Researcher: The target is a bacterial phosphotransferase system EIIB component type 2/3 domain-containing protein.

Target sequence: MRIKSIMCCCGGGVGSSFIVQMNVESLLKKHGIEGVSVDHVSVSEISMHKVDLYVVGSDLAPFLKDKPRVVTLDNIMSMPELEEKPLAAFAAAEAE

Starting minibinder sequence: PSRREIQVEVFLENVLEQAGLKKEDLEEISDAISDDISELLDRLEAGEDFEEVAEEVIDAFRRKIDEYKDEGSPKVVKAIEVFIEMLEQ

Predicted starting complex, target first:
């Protein structure tokens, strides 16, 4: 399947969740990936949204165990994680 | 473009969209706030606490906004208001 929607969240608050969104959008732009909606929400709302991929701080992983595709970030500013993990999720989805 | 340049550009595009500004306003907004965005991201990447960095950046912009109001730069003022709102949430 092709990932078309991404929801971002960080346990540090809505402002830091926006930073996750921005970092994901920057990755997509760097790699020329278009047609993907990226948004952020609060911790209390993350499980209510149905999207193709969740990109969250690793402390939130237990709340998303029922979701099909979850990328966890140990550090939301880690470029190795941001360069590797979302693209691996895209590739895994394509192989389905 | 470098990784940081792409991040700043994406940040500015989000500000522009949320502020309801047009694409041609990007250069003026960038001239006003791109260095501050870059500094924010540098500090976060260096491991500084998000809430502390955000608070300091917001305080600096609240002082700066009065200067832009006096110069008659309403688009820059709006962009700064949106920027503050994005960090405060």
């Amino acid at each position: 399947m092709r990932i078309k929607s991404i929801m971002c969240c960080c346990g540090g608050g809505v402002g830091s969740s926006f930073i996750v969104q921005m970092n994901v959008e920057s990755l997509l732009k760097k790699h020329g990936i278009e047609g993907v909606s990226v948004d952020h929400v609060s911790v209390s709302e993350i499980s209510m949204h149905k999207v193709d991929l969740y990109v969250v701080g690793s402390d939130l992983a237990p709340f998303l165990k029922d979701k099909p595709r979850v990328v966890t970030l140990d550090n939301i500013m880690s470029m190795p994680e941001l360069e590797e993990k979302p693209l691996a999720a895209f590739a895994a989805a394509e192989a389905e | 473009p470098s990784r940081r340049e792409i991040q700043v550009e994406v940040f500015l595009e989000n500000v522009l969209e949320q502020a309801g500004l047009k694409k041609e306003d990007l250069e003026e907004i960038s001239d006003a706030i791109s260095d501050d965005i870059s500094e924010l991201l540098d500090r976060l990447e260096a491991g500084e606490d998000f809430e502390e960095v955000a608070e300091e950046v917001i305080d600096a912009f609240r002082r700066k906004i009065d200067e832009y109001k006096d110069e008659g730069s309403p688009k820059v003022v709006k962009a700064i208001e949106v920027f503050i709102e994005m960090l405060e949430q």

Modeller: Every structure and change in binding here is predicted, not measured.

Researcher: L44, in the binder's second helix, rests against target I19 and M77. Were the binder to carry L44V, how would it fare?

Modeller: Likely worse than the starting design, which stays our reference, the best so far. Valine keeps M77 but loses I19, probably being too short to bridge the two.

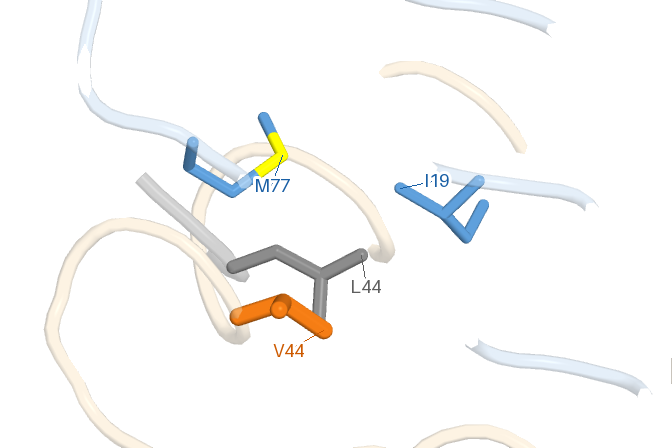
L44V beside target I19 and M77, with the old side chain gray, the new one orange and target residues blue. Here and below, any dashes link polar atoms that lie close in one sampled model; the text goes by what most predictions agree on, which may be fewer bonds.

Researcher: Binder V10, in the first helix, sits against target M22, E25 and S26. Gain, loss or no change from V10I?

Modeller: A predicted loss. Isoleucine meets the same residues. Elsewhere, binder R3 gains a salt bridge to target E83 but nears the like-charged K30, and binder N14 loses its hydrogen bond to target Q21. The extra methyl may shift the helix.

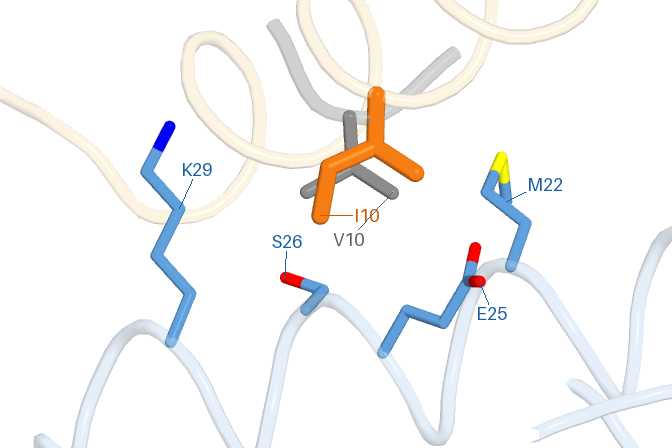
V10I with target M22, E25, S26 and K29.

Researcher: F50, in the binder's third helix, covers target G15, S16 and I19. Does F50H leave binding intact?

Modeller: No, it is predicted to impair binding. Histidine leaves all three for target I76. That patch seems to suit a larger, less polar ring.

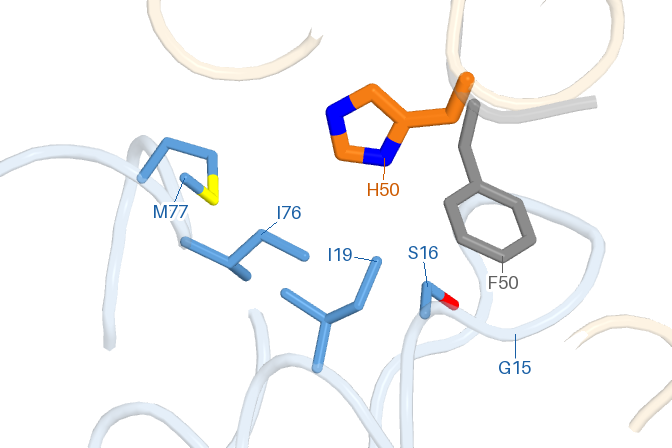
F50H with target G15, S16, I19 and I76.

Researcher: Binder Q7, in the first helix, hydrogen-bonds to target N23. If we introduced Q7N, should we expect the binder to improve?

Modeller: No, expect a decline. The amide bonds to target S26 instead. One methylene shorter, it probably cannot reach N23.

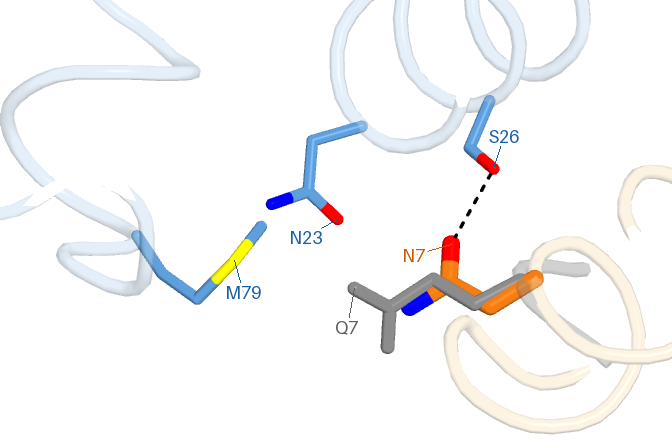
Q7N with target N23, S26 and M79.

Researcher: Back to the binder's ring over target G15, S16 and I19. Tell me whether F50D affects binding.

Modeller: It seems to: predicted binding weakens sharply. Aspartate only grazes target G13, and a new backbone hydrogen bond between binder L87 and target G15 does not compensate. As with histidine, lost nonpolar cover is the likely cause, perhaps compounded by the cost of taking water from a charge.

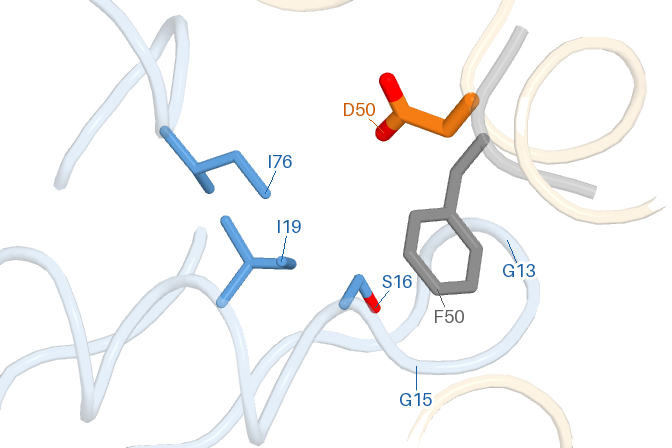
F50D with target G13, G15, S16 and I19.

Researcher: Binder I6, in the first helix, lies against target S26, K29 and K30. How would a variant carrying I6D fare?

Modeller: Likely far worse than the reference. Only a faint contact with S26 remains. Lysines might seem to invite an acid, but their long hydrocarbon stems also offer a packing surface, which isoleucine apparently uses much better.

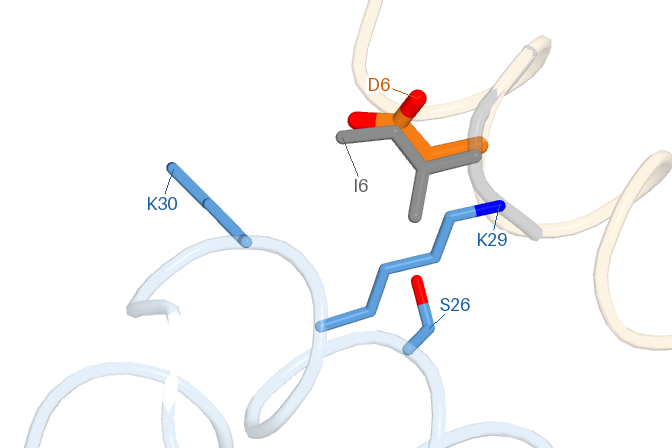
I6D with target S26, K29 and K30.

Researcher: Gain, loss or no change from Q7R, replacing the binder's hydrogen-bond partner for target N23?

Modeller: A computed loss. Arginine skims target N23, S26 and M77 without that bond, and binder R3 ends up near target K30. The missing bond and charge repulsion may both contribute.

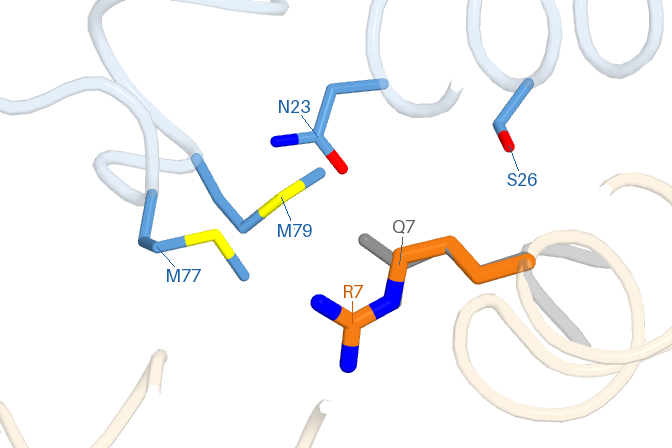
Q7R with target N23, S26 and M77.

Researcher: M86, in the binder's fourth helix, leans on target F18. Does M86L leave binding intact?

Modeller: Yes, and it improves predicted binding, so this variant becomes the reference. Leucine also meets F18, so the contacts don't explain the gain. Possibly its less flexible side chain gives up less freedom on settling against the ring.

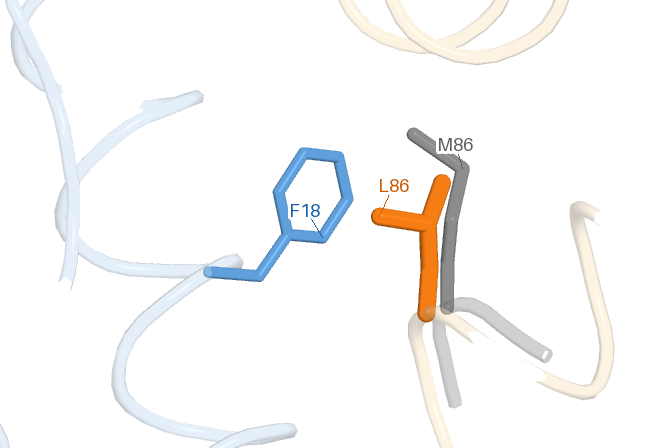
M86L with target F18.

Researcher: Binder F11, in the first helix, touches target F18 and M22. If we added F11L, should we expect improvement?

Modeller: No, expect a decline. Leucine holds F18 but lets go of M22. Spanning both nonpolar residues seems to take the breadth of a ring.

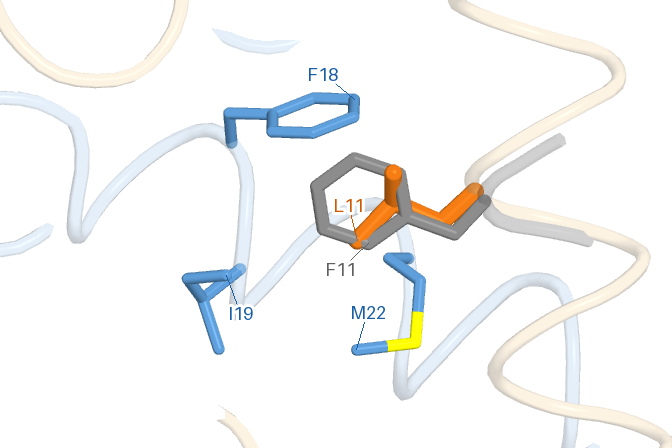
F11L with target F18, I19 and M22.

Researcher: The binder's new L86 contacts target F18. Tell me whether L86F affects binding.

Modeller: It seems to: modelled binding weakens, so leucine stays. Phenylalanine still contacts F18, leaving no clear explanation, though its ring may fit the space less comfortably.

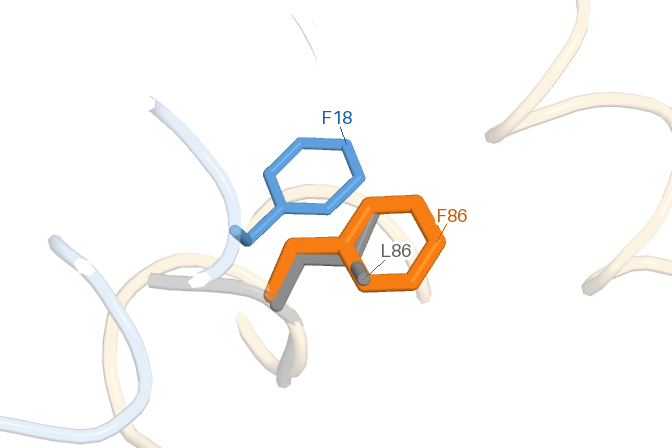
L86F with target F18.

Researcher: In this reference, binder Q7 rests on target M22 as well as bonding to N23. How would Q7L fare?

Modeller: Likely worse than the reference. Leucine fits against target M22, N23 and S26, but its side chain cannot hydrogen-bond. Binder F11 and N14 gain packing, while N14 loses its bond to target Q21 and binder L41 loses M22. The added packing apparently does not repay those losses.

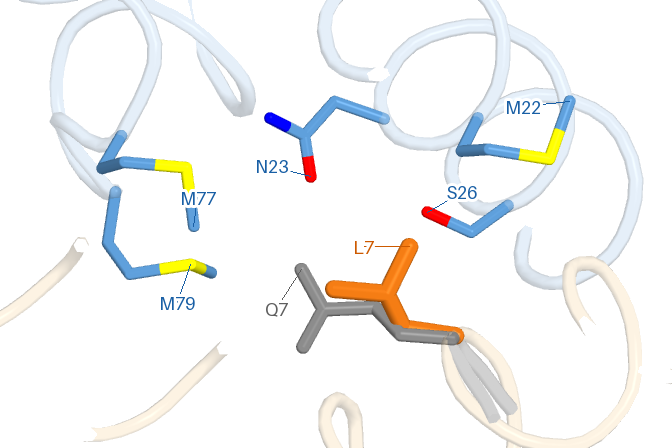
Q7L with target M22, N23 and S26.

Researcher: Binder L41 reaches target M22 from the second helix. Gain, loss or no change from L41M?

Modeller: An expected loss. Methionine merely brushes target I19, N23 and M77, and both it and binder Q7 are left without packing against M22. Branched leucine may hold this cluster together better.

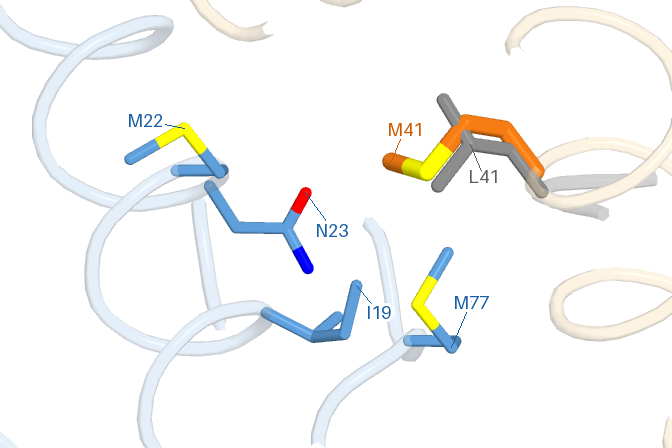
L41M with target I19, M22, N23 and M77.

Researcher: Q7A trims the binder side chain that meets target M22 and N23. Does it leave binding intact?

Modeller: No, it impairs predicted binding. Alanine makes only glancing contact with target M22 and S26. Losing both the hydrogen bond and the packing is the likely cost.

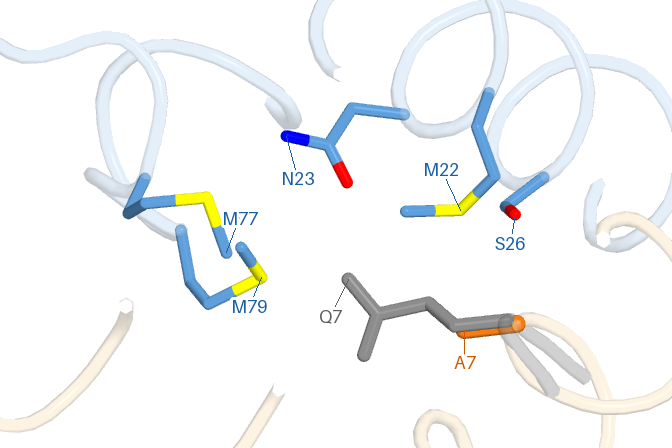
Q7A with target M22, N23 and S26.

Researcher: If we replaced that same glutamine, beside target M22 and N23, through Q7Y, should we expect improvement?

Modeller: No, expect a steep decline. Yet tyrosine hydrogen-bonds to target N23 and the I19 backbone, and lies against M22, N23 and S26. Binder N14 gains target M22, but binder V10 loses S26 and binder L41 loses M22. The bulky ring may make its own contacts at its neighbours' expense, so a bond to N23 alone seems insufficient.

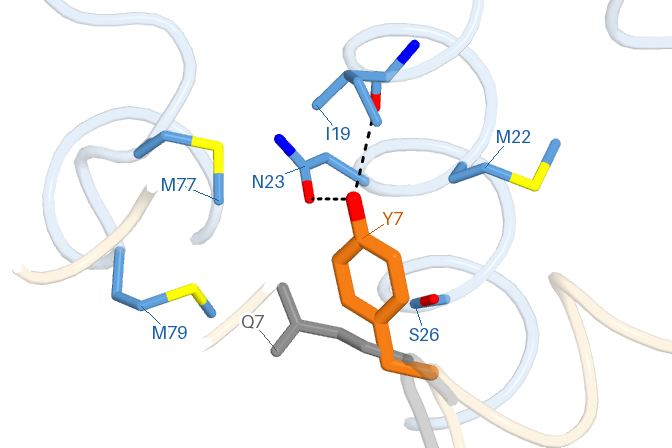
Q7Y with target I19, M22, N23 and S26.

Researcher: Binder F11 spans target F18 and M22. Tell me whether F11I affects binding.

Modeller: It seems to: computed binding weakens. Isoleucine keeps M22 and drops F18, the reverse of leucine, again suggesting that the ring is needed to cover both. Binder N14 also loses its bonds to target Q21 and E25, and binder Q7 loses M22, although binder N14 and L41 gain some packing.

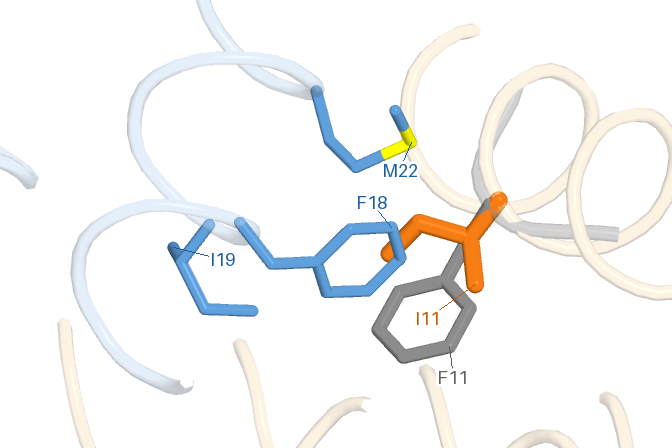
F11I with target F18, I19 and M22.

Researcher: R3, early in the binder's first helix, touches target M79. Were the binder to carry R3F, how would it fare?

Modeller: Likely better than the reference, so the change is kept. Phenylalanine retains M79 and adds target S26, L27 and K30. The ring probably fills a largely nonpolar niche, and removing a positive charge near K30 may also help.

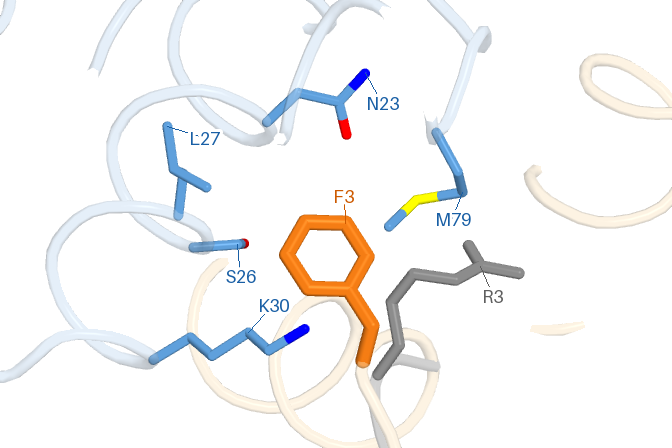
R3F with target S26, L27, K30 and M79.

Researcher: Which design is best overall?

Modeller: The variant carrying M86L and R3F. It is predicted to bind far better than the start, and its interface is modelled with confidence.

Final sequence: PSFREIQVEVFLENVLEQAGLKKEDLEEISDAISDDISELLDRLEAGEDFEEVAEEVIDAFRRKIDEYKDEGSPKVVKAIEVFIELLEQ

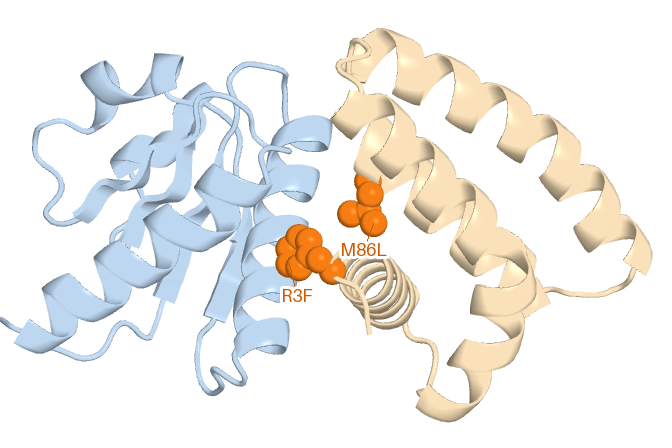
The final complex, with the target pale blue, the binder pale orange and the changed side chains, F3 and L86, as orange spheres.

Researcher: What does this target want from a binder?

Modeller: The predictions favor nonpolar side chains of closely matched shape. Along the binder's first helix, that means phenylalanine at 3 for target L27 and M79, isoleucine at 6 against the K29 and K30 stems, compact valine at 10, and phenylalanine at 11 across target F18 and M22. From the other helices, they favor leucines at 41 and 44 around target I19, M22 and M77, phenylalanine at 50 over G15, S16 and I19, and leucine at 86 against F18.

Among the binder's polar positions, 7 prefers glutamine, which seems to reach target N23 without crowding its neighbours. The final model also keeps hydrogen bonds from binder N14 to target Q21 and E25, and salt bridges from binder E9 and E13 to target K29, though no variant changes those positions.

The predictions argue most strongly against aspartate at 6 or 50 and tyrosine at 7. They also disfavor shortening side chains that bridge two target residues, as at 11 and 44, even when the replacement is just as nonpolar.